User: The target is RNA pyrophosphohydrolase from Orientia tsutsugamushi, and the binder is an 87-residue minibinder.

Target sequence: MDDKIKNYNNLPYRIGVGMVIINQKKEIFTGQRIDSARQYWQMPQGGIILGETYSKAVLREMKEEIGCNKAIIMAESRNWYSYHIPKFLVHKLWNSNFKGQKQKWFLIKFLGKDEDININTIYPEFSQWKWMNSNQLINNALPFKRKLYKAVINEFHIFLL

Starting binder: NKAEDRWSERAADIYDDFVDFAQGASPEAAARLARIIARAERGELNDEQTLDLFDALMDSIERADPSLAPVLAKFREQLTALLRHKN

Backbone model:
């Protein structure tokens, strides 16, 4: 235990990807988390597999979370979006391997039909899903994620015109 | 493994959601939360002590507004699972 605490500053960030998935109307895919204490909506995200490119990771995570990756990647964020784990919680999360998470975000155009979406996956993340415009998403997102979501959507603004 | 990764992502979000919720409950709750977190970060609290202080904070919030009882029950369950998780 003490050795883990002394090594905190040397722990790496867990690398992840997030996805702004849009339909032909430029509405954003959102899902309601199964285990939320409060009823809020979020955009899909996940970790990478060692050796995987970020673009490969995001399409794999898309299929794992919404059952379909009939899509094209339109943009990759220039910014990293980071999240620190409180030091007293590091030993509880990700087998004590990380001090936080860093994410690249992707703008993804969905090319499938709504019927191709299936959130009843092997490891379900969402209990419900819907398309939302950006204002609806921001207003219905977990409060601590709203600043992140605004920044991500703003970074992709030129592609959403 | 995938299940462990998803649990950790959910647990981290649960903690941040609780912090946002308790900070918004009242200035007194926010100050009390900040002191608990600071003590935990300095290594002055073990996991059970931290959970006890979070529970006492949630009891105080519930006394001030009993309509929050359902959401607080969820937070108690989820924070207990987080702080008692064995790696």
């Amino acid at each position: 235990m003490d050795d883990k605490i002394k090594n905190y500053n040397n722990l790496p960030y867990r690398i992840g990807v997030g996805m702004v998935i849009i339909n032909q109307k430029k509405e954003i895919f959102t899902g309601q988390r199964i285990d939320s204490a409060r009823q809020y909506w979020q955009m899909p995200q996940g970790g990478i597999i060692l050796g995987e490119t970020y673009s490969k990771a995001v399409l794999r995570e898309m299929k794992e979370e919404i059952g379909c990756n009939k899509a094209i990647i339109m943009a990759e964020s220039r910014n990293w979006y980071s999240y620190h784990i409180p030091k007293f919680l590091v030993h509880k999360l990700w087998n004590s391997n990380f001090k936080g998470q860093k994410q690249k975000w992707f703008l993804i155009k969905f090319l499938g039909k709504d019927e191709d979406i299936n959130i009843n996956t092997i490891y379900p993340e969402f209990s419900q899903w819907k398309w939302m415009n950006s204002n609806q998403l921001i207003n219905n997102a977990l409060p601590f994620k709203r600043k992140l979501y605004k920044a991500v959507i703003n970074e992709f603004h030129i592609f959403l015109l | 493994n995938k299940a462990e990764d998803r649990w950790s992502e959910r647990a981290a979000d649960i903690y941040d959601d609780f912090v946002d919720f308790a900070q918004g409950a009242s200035p007194e709750a926010a100050a009390r939360l900040a002191r608990i977190i600071a003590r935990a970060e300095r290594g002055e609290l073990n996991d059970e002590q931290t959970l006890d202080l979070f529970d006492a904070l949630m009891d105080s919030i519930e006394r001030a507004d009993p309509s929050l009882a359902p959401v607080l029950a969820k937070f108690r369950e989820q924070l207990t699972a987080l702080l008692r998780h064995k790696n």

What is the site like?

Reply: The target offers a largely hydrophobic stretch, including Y83, P86, F88, L89, L93 and W94, along with F144 and charged residues such as R14, R33, R38, K92 and E125. Binder helix 1 supplies most of the interface, supported by the other three helices and the tail. All structures and outcomes here, whether gains, losses or ties, are computed rather than measured.

User: The baseline is always the best design so far. For the first round, predict the effect of R84E on complex formation.

Reply: Binder R84, in helix 4, only grazes target K92. Complex formation is predicted to be disfavoured, so the mutation is dropped. Glutamate also just brushes K92, while binder N87 stops resting against that lysine. The tail may sit less well, though the contacts explain little.

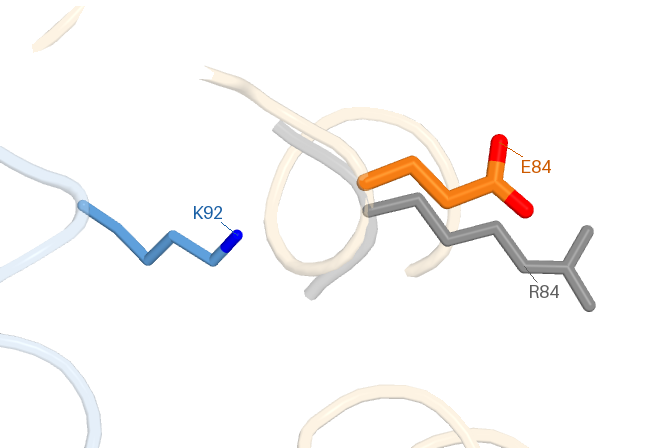
R84E beside target K92, with the old side chain gray, the new one orange and target residues blue. Throughout, dashed lines are the polar contacts of just the one model drawn; the description keeps to bonds found in a majority of the models.

User: Is the Q78V version a better binder than the baseline?

Reply: Binder Q78, in helix 4, hydrogen-bonds to the backbone of target D35. The variant is predicted to be a poorer binder, so Q78 stays. Valine makes no lasting contact, and binder R6 and R10 lose hydrogen bonds to the target backbone. Its branched shape may suit this helix poorly and shift the wider fit.

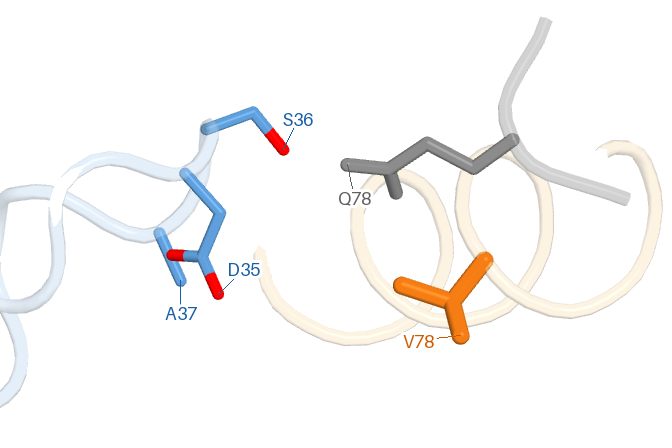
Q78V with target D35, S36 and A37.

User: What's A12L likely to do to binding?

Reply: Binder A12, in helix 1, touches target Y83 and hydrogen-bonds to it through its own backbone. The mutation is predicted to enhance binding and joins the baseline. Leucine loses that bond but lies against both Y83 and L93 of the target, probably filling hydrophobic space that alanine leaves empty. Binder D5 also gains a hydrogen bond to target W94.

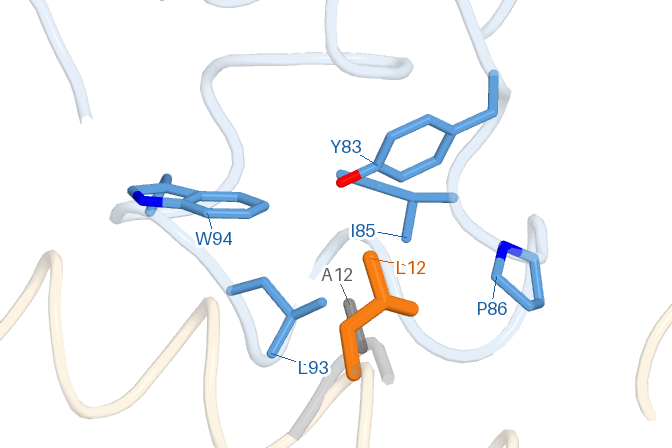
A12L among target Y83, I85, P86, L93 and W94.

User: Comment on whether D16F+H85R favours or disfavours binding.

Reply: Binder D16, in helix 1, rests against target F144. H85, in the binder's tail, touches target K92 and bonds to it through its own backbone. The pair favours binding in the predictions, and both are carried forward. F16 contacts target P86 and F144, plausibly suiting these nonpolar rings better than a carboxylate does. R85 keeps the histidine's contacts and adds a hydrogen bond to the K92 backbone. Either mutation could account for the gain.

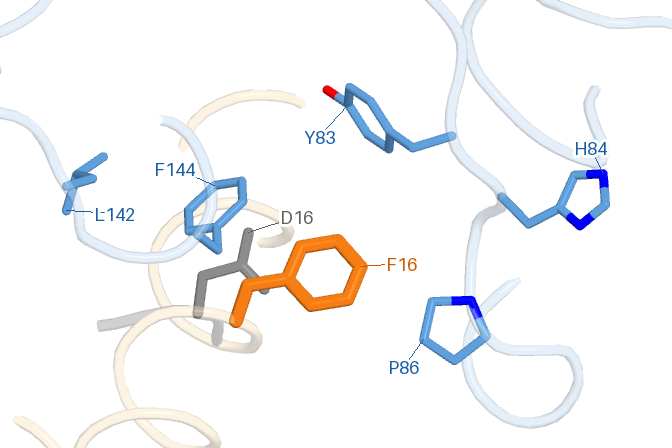
D16F with target Y83, H84, P86, L142 and F144.

User: Does D17F+A40V render the binder less effective?

Reply: Binder D17, in helix 1, forms a salt bridge with target R38 and touches Y40 and L142. Binder A40, in helix 2, sits against target F88. The variant is predicted to be far less effective and is discarded. No reliable bound arrangement emerges, so its contacts are unknown. Losing the salt bridge or crowding F88 could each be responsible.

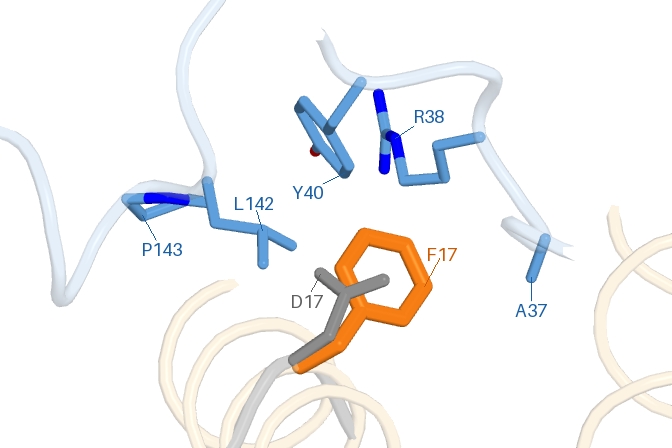
D17F with target A37, R38, Y40, L142 and P143.

User: Does the Q78N variant hold on to the target more tightly?

Reply: Binder Q78 still bonds to the target D35 backbone. The predicted grip stays similar, and the baseline is unchanged. Asparagine makes the same hydrogen bond, so the shorter amide seems an adequate substitute.

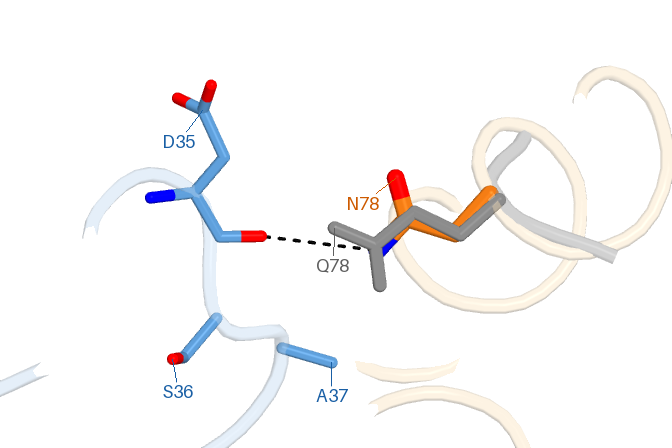
Q78N with target D35, S36 and A37.

User: Predict the effect of D5E+Q78G on complex formation.

Reply: Binder D5, in helix 1, has a salt bridge to target R14 and a hydrogen bond to W94, while Q78 has its bond to target D35. Complex formation is predicted to be about the same, so neither is kept. E5 retains the salt bridge and leans on R14 but loses the W94 bond, and G78 has no stable contact. Unless E5 compensates, the D35 bond is dispensable, suggesting that valine's earlier cost involves something more.

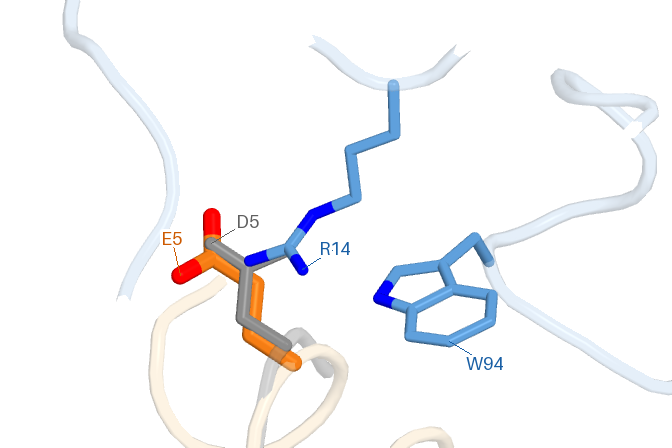
D5E with target R14 and W94.

User: Is the E41Y+L82Q version a better binder than the baseline?

Reply: Binder E41, in helix 2, lies against target P86, K87 and F88 and hydrogen-bonds to the backbone of the latter two. Binder L82, in helix 4, touches target L89 and K92. This is predicted to be a far poorer binder, and the baseline stands. Y41 contacts only K87, bonding through its own backbone, and Q82 scarcely reaches K92. Losing a polar anchor and a hydrophobic contact together probably explains the drop.

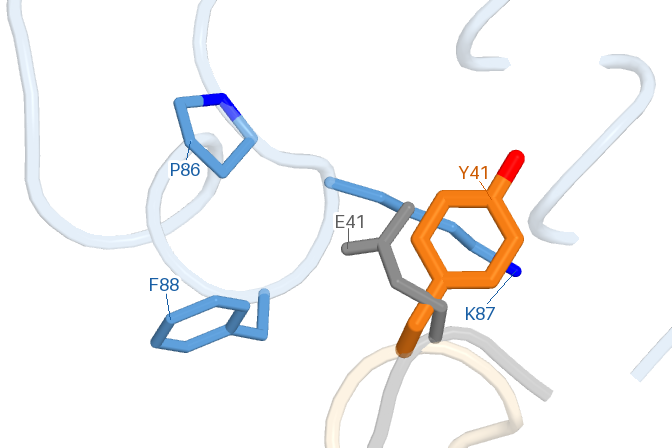
E41Y with target P86, K87 and F88.

User: What's D20Y+E41L likely to do to binding?

Reply: Binder D20, in helix 1, forms a salt bridge with target R38 and touches P143, while binder E41 holds the target backbone at K87 and F88. The pair is expected to diminish binding and is dropped. Y20 keeps only P143, and L41 only F88. Nonpolar contact apparently cannot replace the lost polar bonds, though this round cannot apportion the cost.

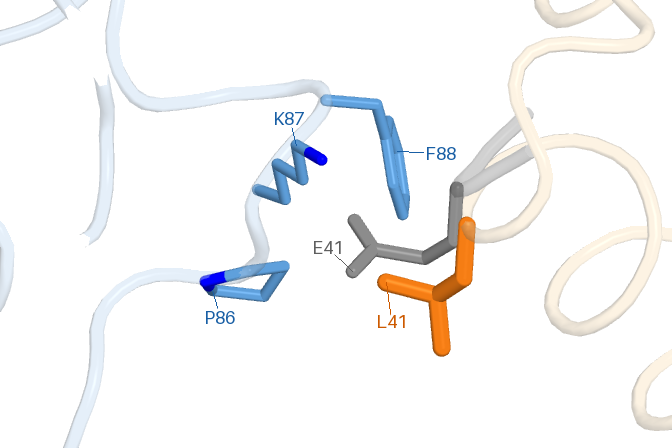
E41L with target P86, K87 and F88.

User: Comment on whether E4M+Y15E favours or disfavours binding.

Reply: Both are in binder helix 1. E4 touches target W94 and bonds to its backbone, and Y15 nestles against target P86, F88 and L89. The pair is predicted to disfavour binding strongly and is not kept. The modelled complex is too uncertain to show new contacts. Putting a charge against that hydrophobic patch is a plausible cause, but E4M may contribute.

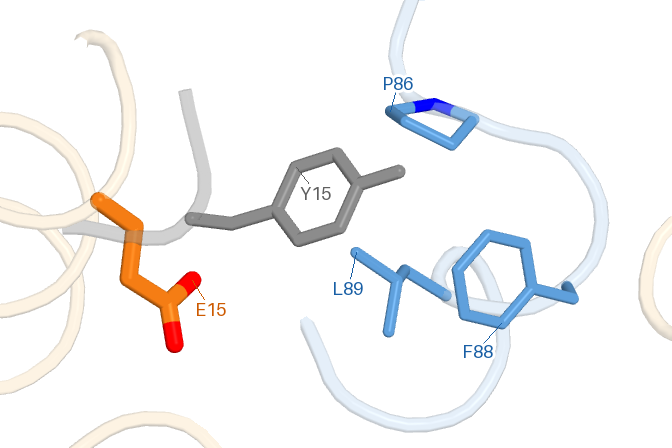
Y15E laid onto the earlier design's pose, with target P86, F88 and L89.

User: Does L12E+D47S render the binder less effective?

Reply: Binder L12 contacts target Y83, L93 and W94. Binder D47, in helix 3, hydrogen-bonds to target H91 and forms a salt bridge with K92. Predicted binding is far less effective, so both residues stay. E12 hydrogen-bonds to target Y83, W94 and Q101 but leaves L93, and S47 makes only a hydrogen bond to K92. The new bonds may not repay the cost of burying a charge, and the lost salt bridge could matter too.

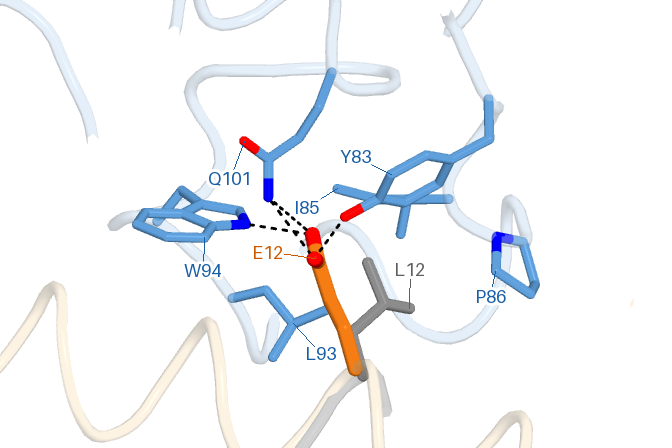
L12E among target Y83, I85, P86, L93, W94 and Q101.

User: Does the F16Y+E41K variant hold on more tightly?

Reply: Binder F16 touches target P86 and F144, and binder E41 bonds to the target's K87 and F88 backbone. The modelled grip loosens, so the baseline remains. Y16 keeps both contacts and adds a hydrogen bond to the target H84 backbone, whereas K41 merely touches F88. Lysine cannot accept hydrogen bonds as glutamate does, making it the likelier cause, although neither mutation is tested alone.

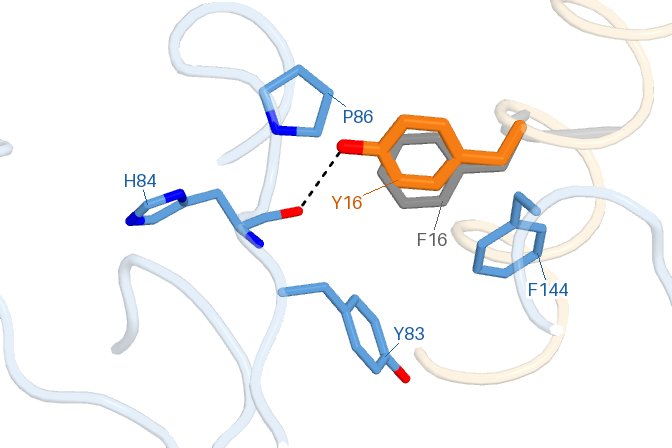
F16Y with target Y83, H84, P86 and F144.

User: Predict the effect of R6N on complex formation.

Reply: Binder R6, in helix 1, forms salt bridges with target E65 and E125 and bonds to the Y123 backbone. Complex formation is predicted to be essentially unaffected, and R6 stays. Asparagine only skims Y123 and E125. The contacts don't explain this tolerance, though competition from water can leave salt bridges worth little.

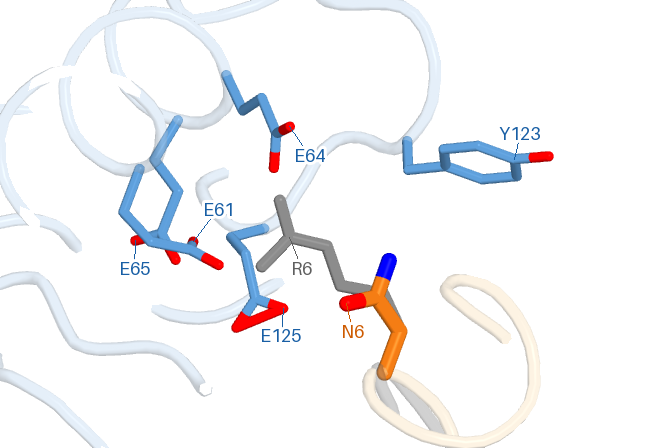
R6N with target E61, E64, E65, Y123 and E125.

User: Is the A11G version a better binder than the baseline?

Reply: Binder A11, in helix 1, has only a glancing contact with target L93. The two are predicted to be on par, so alanine remains. Glycine makes no persistent contact, and binder L82 slips off target K92. Position 11 seems to contribute little.

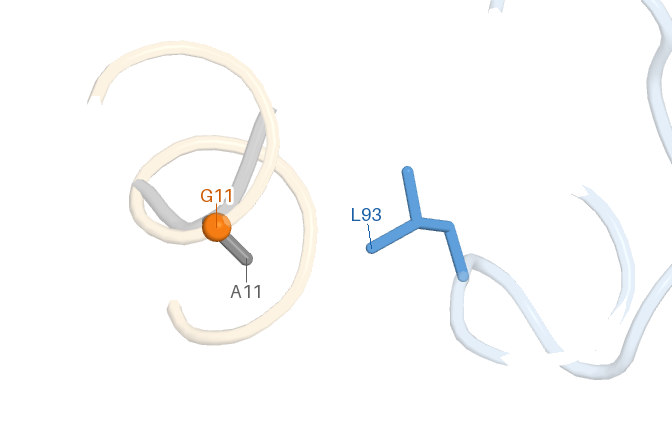
A11G beside target L93.

User: What's R10E+I37A likely to do to binding?

Reply: Binder R10, in helix 1, lies against target R33 and bonds to the P124 backbone. Binder I37, in helix 2, has no regular target contact. The pair is predicted to diminish binding and is dropped. E10 loses both contacts and sits near the like charge of target D35. Repulsion is plausible, but trimming I37 might also loosen the binder's own fold.

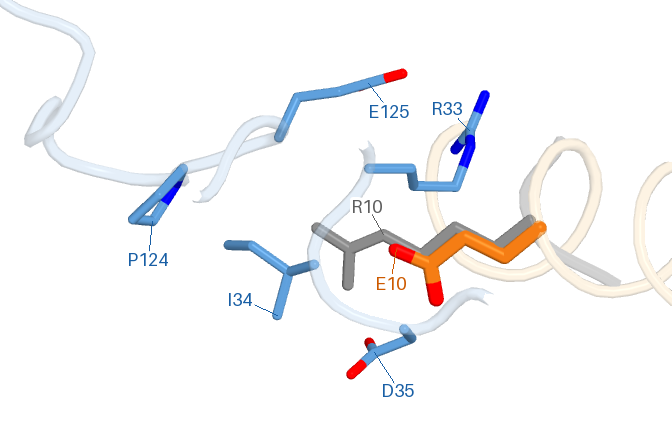
R10E with target R33, I34, D35, P124 and E125.

User: Which design is best overall?

Reply: The one carrying A12L+D16F+H85R, which is predicted to bind far better than the start, with a confidently modelled interface.

Its sequence: NKAEDRWSERALDIYFDFVDFAQGASPEAAARLARIIARAERGELNDEQTLDLFDALMDSIERADPSLAPVLAKFREQLTALLRRKN

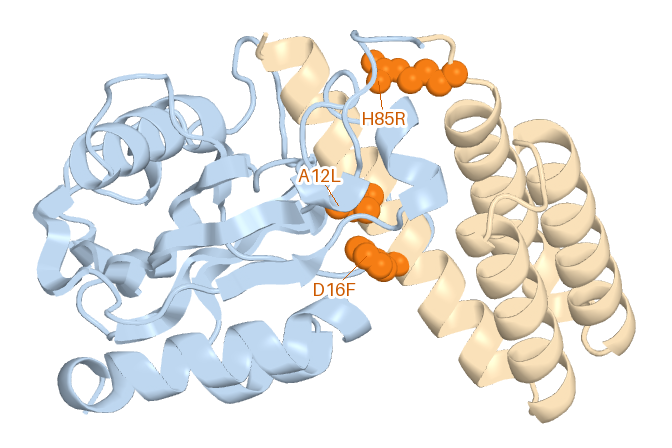
The whole final complex, with the target pale blue, the binder pale orange and the side chains that differ from the start as orange spheres.

User: What does this target want from a binder?

Reply: The predictions favour hydrophobic side chains along binder helix 1: leucine at 12 against target Y83, L93 and W94, and aromatic rings at 15 and 16 against target P86, F88, L89 and F144. Only the leucine's benefit is isolated.

Around these, they favour binder E41 bonding to the target's K87 and F88 backbone, acidic residues at binder 17 and 20 facing target R38, and binder D47, L82 and R85 around target K92. Keeping binder R10 and a small residue at 40 also looks prudent. All of this rests on paired mutations, although every variant replacing E41 fares worse.

Binder positions 6 and 11 appear tolerant, as does 78, except for valine. The predictions argue against acids at binder 10, 12, 15 or 84, and against trading the acidic anchors for hydrophobic or positive side chains. Extra hydrogen bonds alone do not ensure better predicted binding.